How can a small helical binder grip a surface that mixes greasy side chains with charged groups and hydrogen-bonding partners? The site here presents a helix, nearby strands and their loops. It belongs to a DUF6950 domain-containing protein from an unclassified Devosia, and the sequence shown may be just one domain.

Target sequence: MQRKLIEFLHASAGRRFVLGQNDCCLLMADWWKAVHGVDPVPEWRGAYRTEAEKHALIEREGGLPAFINRLADAVGAKPTDSPAMGDIGIIDHNGVPYGAICTGTAGPAKCWAVRSETGIAFVTAPTVIAAWSIHE

The binder is a 76-residue minibinder that faces the site with helices 1 and 4.

Starting binder: NNFTRREREGYERLKKMLMESYGLSEKEAEELIKDLMGVENEEDLERVQRKFPQFTLEQVDLFLYMYRLEMAIARQ

The two are predicted to dock like this:
């Protein structure tokens, strides 16, 4: 798990940011797929190409937290209030929700990885809106 | 230095990745990892990035995470 996460984040950081393929909403889904071999959101790949289209899709789902919660339920992801390394979640960073991967406590307080336009960014000790175990 | 065998393996794994994926010489990779060992805050991270300007701050932060995780794995 730990070394698989290192390799995943490194590979993801090397991919170009592309809305609807490799973006802030899809990082968690890509990680779930890397671990379990099942894409939790196949219908979202290529379904939007602009921020406006992404916002419209998310709004139709009831917002990012509601959307991710439904996807977690659909794949049978178990909620956790004590996220560990590799777990997926939604964090609040400066008033904005992000889909994120818990990266554990390698040094400082628990970190979360998010996908930015330029790569992978780490957020230390954010407010965690919701989290799910990466294990089935 | 005082690395255990497992810590040495993690260090060597990161060094190899830096050389193979980013074309650093062995000396450059060793220097980067040495500098990462000393990072305690954002200012330190920025200082490392200025020494290796071919990398973005996000990339240096990722390398720091990778180093710290390899050491955490080795120390379990």
């Amino acid at each position: 798990m730990q070394r698989k996460l290192i390799e995943f984040l490194h590979a993801s950081a090397g991919r170009r940011f592309v809305l609807g393929q490799n973006d802030c909403c899809l990082l968690m889904a890509d990680w779930w797929k890397a671990v379990h071999g099942v894409d939790p959101v196949p219908e979202w790949r290529g379904a939007y190409r602009t921020e406006a289209e992404k916002h419209a899709l998310i709004e139709r789902e009831g917002g990012l937290p509601a959307f991710i919660n439904r996807l977690a339920d659909a794949v049978g992801a178990k909620p956790t209030d004590s996220p560990a390394m590799g777990d997926i979640g939604i964090i609040d960073h400066n008033g904005v929700p992000y889909g994120a991967i818990c990266t554990g406590t390698a040094g400082p307080a628990k970190c979360w990885a998010v996908r930015s336009e330029t790569g992978i960014a780490f957020v230390t000790a954010p407010t965690v809106i919701a989290a799910w175990s990466i294990h089935e | 230095n005082n690395f255990t065998r497992r810590e040495r393996e993690g260090y060597e794994r990161l060094k190899k990745m830096l050389m193979e994926s980013y074309g650093l010489s062995e000396k450059e990779a060793e220097e980067l990892i040495k500098d990462l060992m000393g990072v305690e805050n954002e200012e330190d991270l920025e200082r490392v990035q200025r020494k290796f300007p071919q990398f973005t701050l996000e990339q240096v932060d990722l390398f720091l995470y990778m180093y710290r995780l390899e050491m955490a794995i080795a120390r379990q």

All structures and binding effects here are computed estimates, which only experiments could confirm. Each variant is built from, and compared with, the best design so far, called the parent sequence.

What does R13Y, in binder helix 1, do to binding?

Prediction: The edit is expected to reduce affinity. Binder R13 rests against target R3, placing two positive charges close together. Tyrosine removes that apparent repulsion, yet the variant has no reliable modelled pose, so the contacts cannot explain the loss.

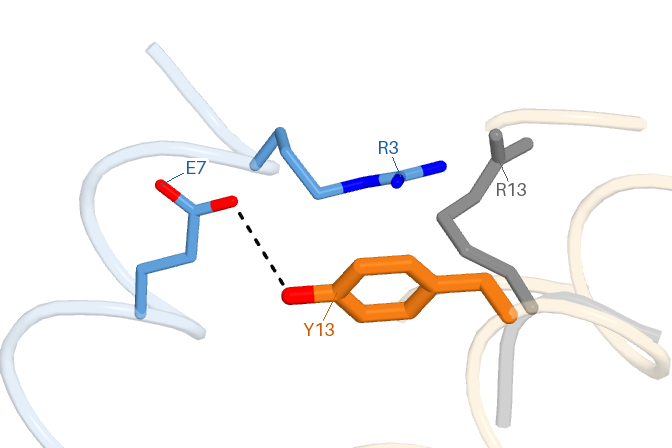
R13Y is shown near target R3 and E7, with the old side chain gray, the new one orange and target residues blue. These views use one predicted model apiece and draw its polar contacts as dashes; a bond that most other predictions lack is treated as absent in the text.

How does the binder respond to R13K+E58D, which keeps both charges?

Prediction: The predicted effect is strongly negative, and the binder's placement becomes uncertain. In helix 4, binder E58 hydrogen-bonds to target S116, T118 and the backbone of G119. The shorter aspartate may not reach them, but lysine also alters the side chain beside target R3, so either edit could be responsible.

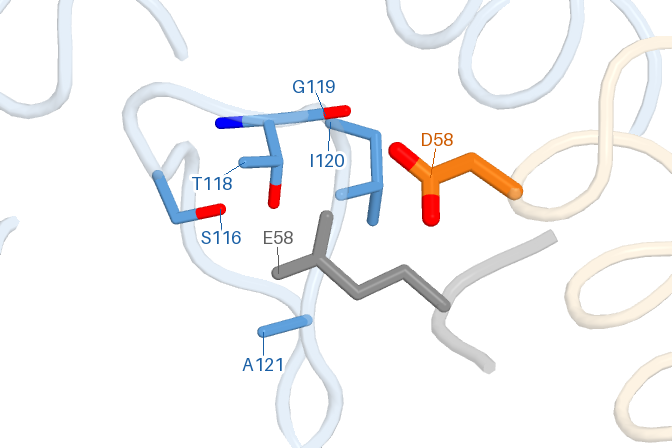
E58D is shown with target S116, T118 and G119.

What if position 13 becomes aliphatic, with R13L?

Prediction: This is expected to hurt. Leucine offers target R3 an uncharged neighbor, but no dependable pose emerges. Removing the like charge is evidently not enough, and arginine may contribute something through its length or polarity.

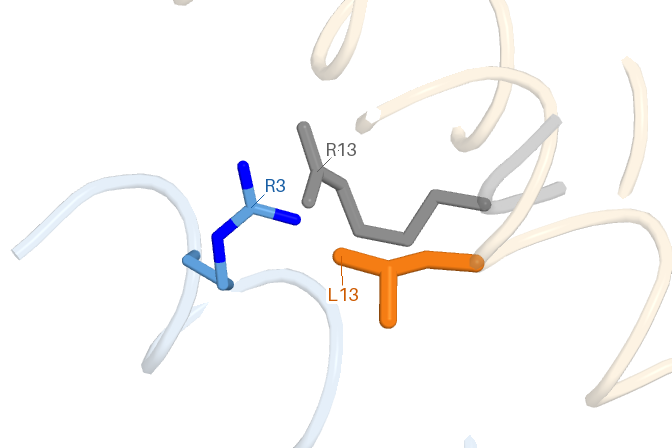
R13L is shown beside target R3.

What follows from I73F, near the end of helix 4?

Prediction: Expected affinity falls sharply. Binder I73 lies against target Q2, whereas the phenylalanine variant cannot be placed with confidence. A rigid aromatic ring may be too bulky for this edge of the site.

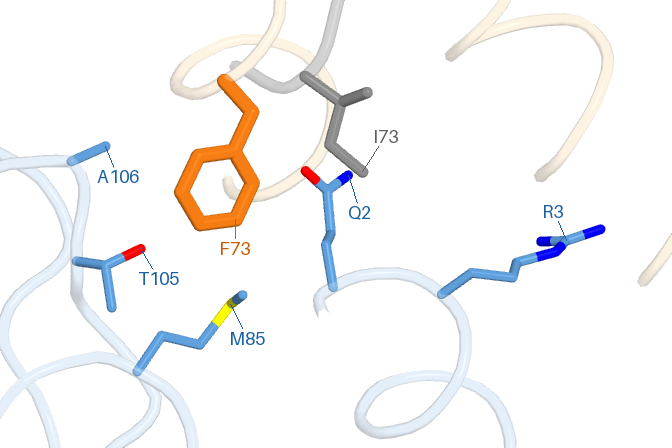
I73F is shown with target Q2, R3 and M85.

How does M17V, in helix 1, fare?

Prediction: It is expected to enhance affinity, and the variant becomes the parent sequence. Methionine and valine both touch target H10, so no new partner explains the gain. Valine has fewer rotatable bonds and may make the contact at a lower cost in flexibility.

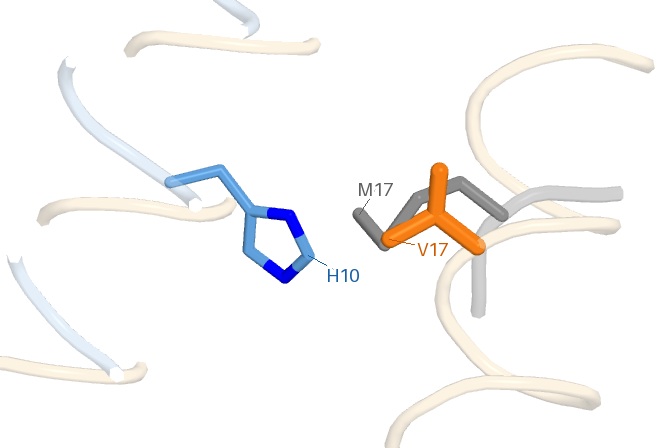
M17V is shown beside target H10.

What happens when E58M replaces an acid with a nonpolar chain of similar length?

Prediction: The predicted effect is negative and large, with no trustworthy pose. Methionine cannot reproduce glutamate's hydrogen bonds to target S116, T118 and G119. This suggests that the polar tip of residue 58 helps position the binder.

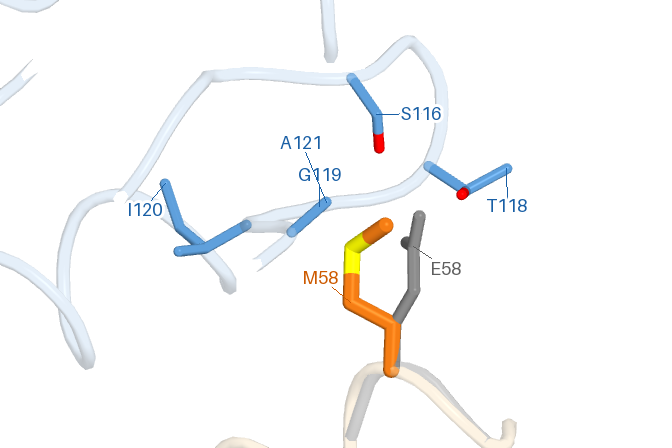
E58M is overlaid on the earlier design's pose, near target S116, T118 and G119.

What do the helix 1 edits R13Y+S21D do together?

Prediction: They are expected to hurt considerably. Tyrosine again replaces the arginine beside target R3, while aspartate puts a negative charge where binder S21 only grazes target H10. The pose is unresolved, and because the parent sequence has changed since R13Y was tried alone, aspartate's share is unclear.

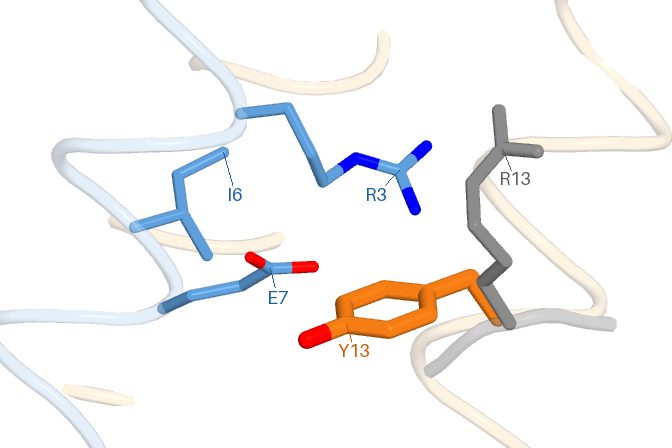
R13Y is shown with target R3, I6 and E7.

Where does L69P, in helix 4, leave the binder?

Prediction: Affinity is expected to drop steeply, and no convincing pose is found. In the starting design, binder L69 nestles against target Q2, I6 and M85. Proline lacks both leucine's reach and a backbone amide hydrogen, so it probably sacrifices packing and distorts the helix.

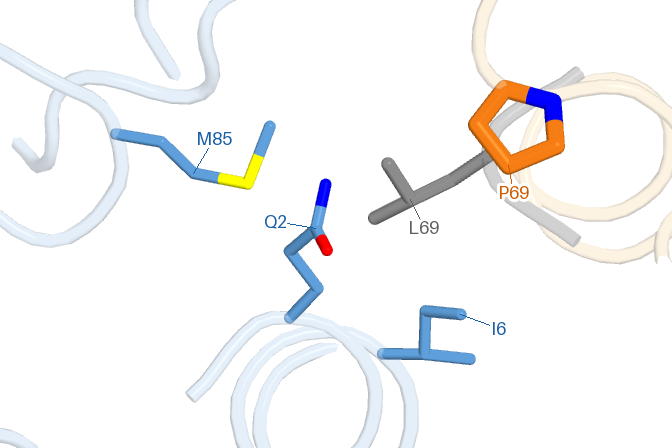
L69P is overlaid on the earlier design's pose, near target Q2, I6 and M85.

What comes of editing both interface helices with S21R+Y65H?

Prediction: The predicted effect is strongly positive, and both edits enter the parent sequence. Binder R21 leans on target H10, which serine scarcely reached. Binder Y65 contacted target L9, T103, T105 and F122 and hydrogen-bonded to the T103 backbone; the smaller histidine keeps only F122.

Elsewhere, binder E58 gains packing against target G119 and I120, and binder L62 against I120, while binder Y22 loses its hydrogen bond and packing with H10. The binder may be settling closer to the target strand, though neither edit can be credited alone.

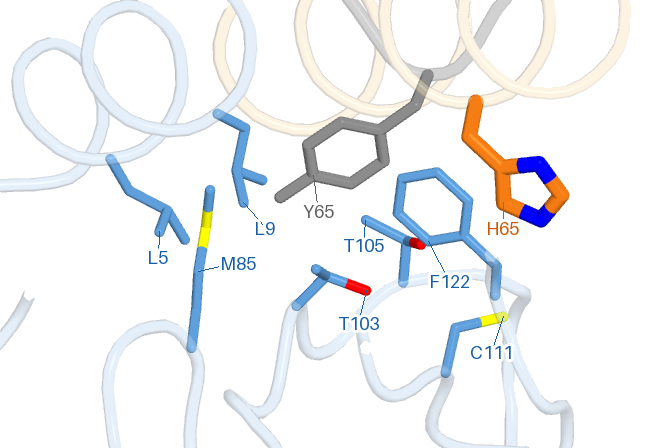
Y65H is shown with target L9, T103, T105 and F122.

How does helix 4 respond to L62R+L69V?

Prediction: This pair is expected to reduce affinity greatly, leaving the binding orientation in doubt. In the parent sequence, binder L62 covers target I120 and F122, and binder L69 meets target I6, T103 and T105. Arginine may bury a charge among nonpolar groups, and valine may leave a gap, but their effects cannot be separated.

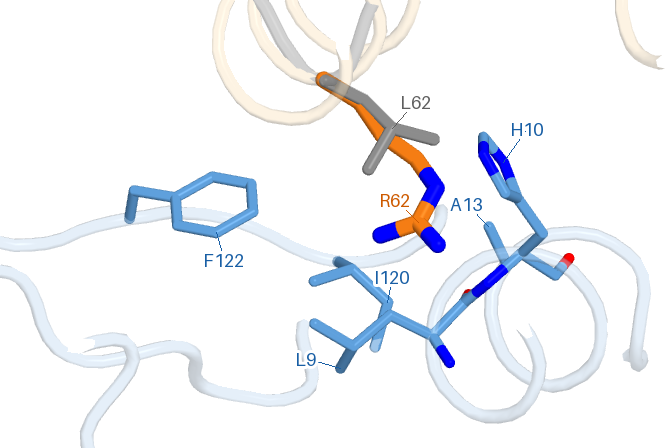
L62R is overlaid on the earlier design's pose, near target L9, H10, I120 and F122.

What does a larger ring at position 13 do, as in R13W?

Prediction: It is expected to hurt badly. Tryptophan removes the like-charge pairing and spreads across target R3, I6 and E7, while binder Y22 and L62 regain contact with target H10. However, binder I73 loses target I6, and binder Q76 loses its hydrogen bond to target Q2. The ring may shift the binder at the expense of helix 4's tip. Added contacts need not mean a better fit.

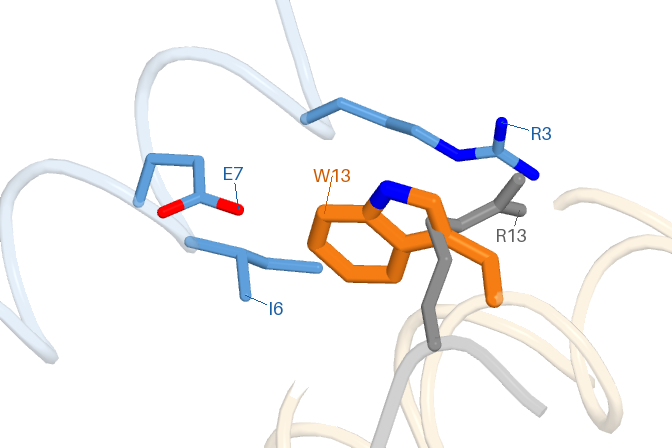
R13W is shown with target R3, I6 and E7.

What is the effect of R21A+H65F?

Prediction: The predicted effect is sharply negative, without a well-defined pose. Alanine removes the long chain that reached target H10, and phenylalanine replaces the polar ring beside target F122 with a larger, nonpolar one. At least one of the outgoing residues seems important, but this variant cannot say which.

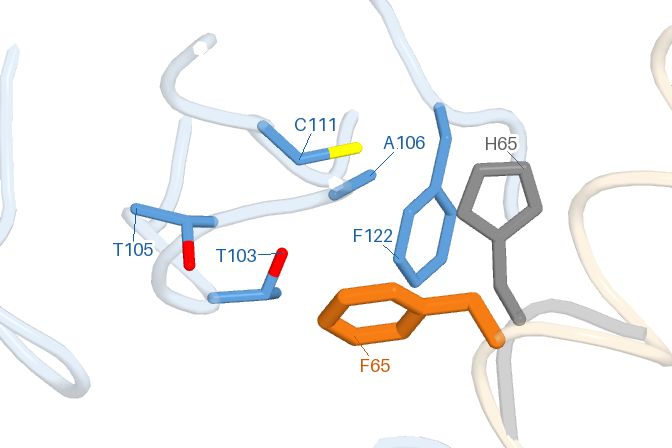
H65F is shown with target T103, T105 and F122.

And if position 62 becomes aromatic, with L62F?

Prediction: The edit is expected to help, and it is carried into the parent sequence. Phenylalanine keeps leucine's contacts with target I120 and F122 and adds L9, H10 and A13, bridging the target's helix and strand. Binder E58 loses I120 and binder M66 loses F122, but filling this largely nonpolar patch appears to outweigh those losses.

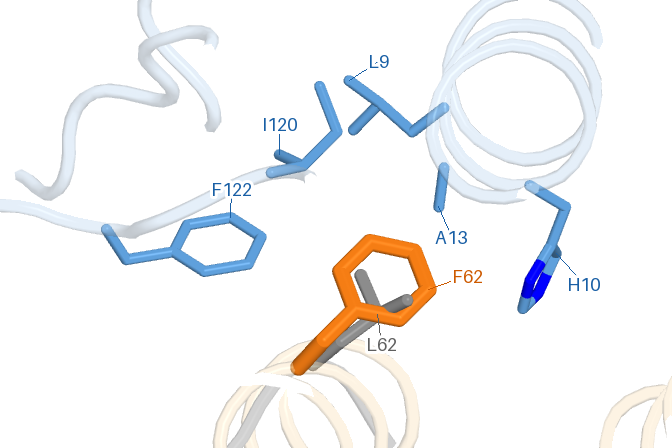
L62F is shown with target L9, H10, A13, I120 and F122.

What does K34A, in helix 2, change?

Prediction: Expected affinity stays about the same, and the edit is not kept. Neither lysine nor alanine has a lasting contact with the target, which probably explains the indifference.

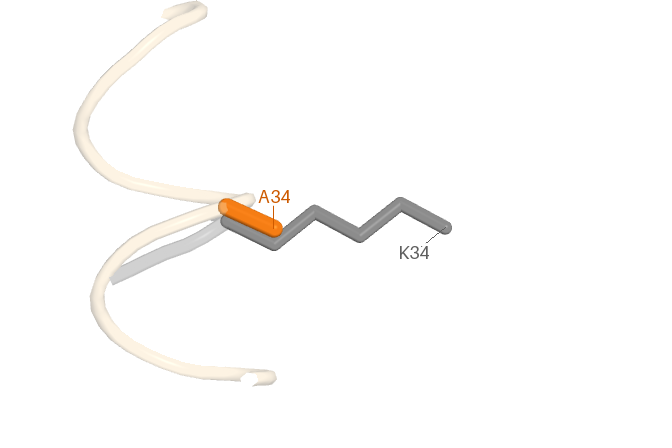
K34A is shown with no target residue close enough to draw.

How do the conservative edits E58Q+I73V compare with the parent sequence?

Prediction: The predicted effect is roughly neutral, so neither is adopted. Glutamine keeps the hydrogen bonds to target S116 and T118 but loses contact with G119, suggesting that reach and polarity matter more than charge. Valine still touches target Q2 and M85 while giving up I6.

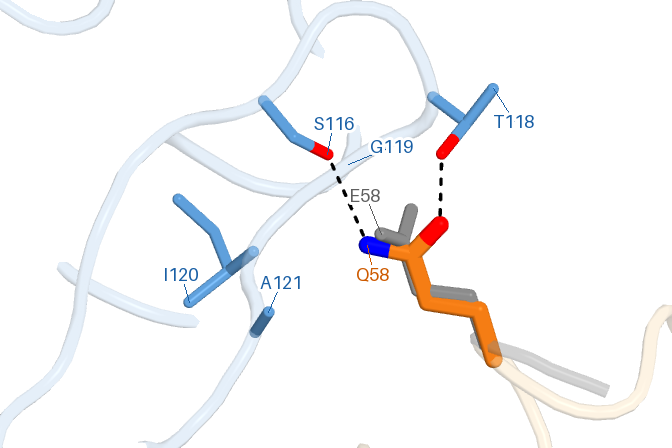
E58Q is shown with target S116, T118 and G119.

What about trimming two side chains with V17A+I73V?

Prediction: They are expected neither to help nor to hurt, and the parent sequence stands. Alanine still touches target H10, and valine again keeps target Q2 and M85 without I6. Binder R21 gains a salt bridge to target E7, which could offset a little lost packing.

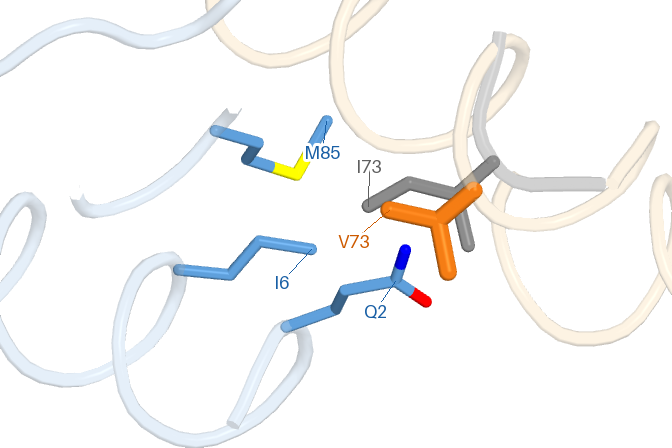
I73V is shown with target Q2, I6 and M85.

The best design overall carries M17V+S21R+L62F+Y65H. It has a confidently modelled interface and is predicted to bind much better than the starting binder.

Final binder: NNFTRREREGYERLKKVLMERYGLSEKEAEELIKDLMGVENEEDLERVQRKFPQFTLEQVDFFLHMYRLEMAIARQ

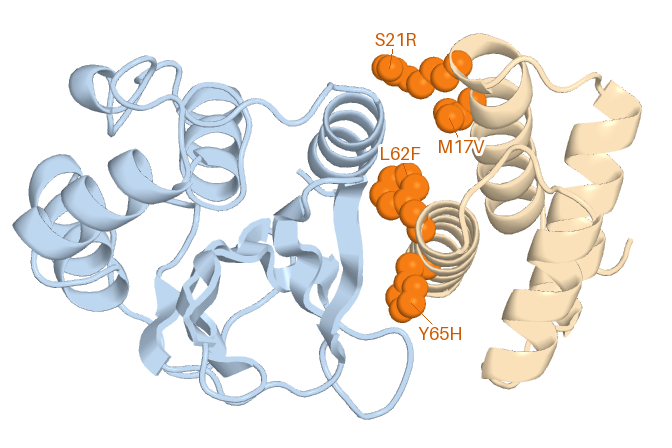
The final complex is shown with the target pale blue, the binder pale orange and side chains that differ from the start as orange spheres.

What does this target want from a binder? The predictions favor a nonpolar core on binder helix 4: phenylalanine at 62 spanning target L9, H10, A13, I120 and F122, with M66 and L69 covering target I6. Position 58 favors a long polar side chain, glutamate or glutamine, that reaches target S116 and T118. At the other end, isoleucine or valine at 73 suits target Q2 and M85, and binder Q76 hydrogen-bonds to Q2.

A compact residue at binder position 17 is favored beside target H10. Histidine at 65, against target F122, and arginine at 21 are supported only as a pair, and R21 is not a consistent contact in the final model. Arginine remains the preferred residue tried at 13, despite its closeness to target R3.

The predictions argue against aromatic or leucine replacements at binder position 13, methionine at 58, proline at 69 and phenylalanine at 73. Aspartate at 58 and arginine at 62 also look risky, although each was tried only alongside another edit.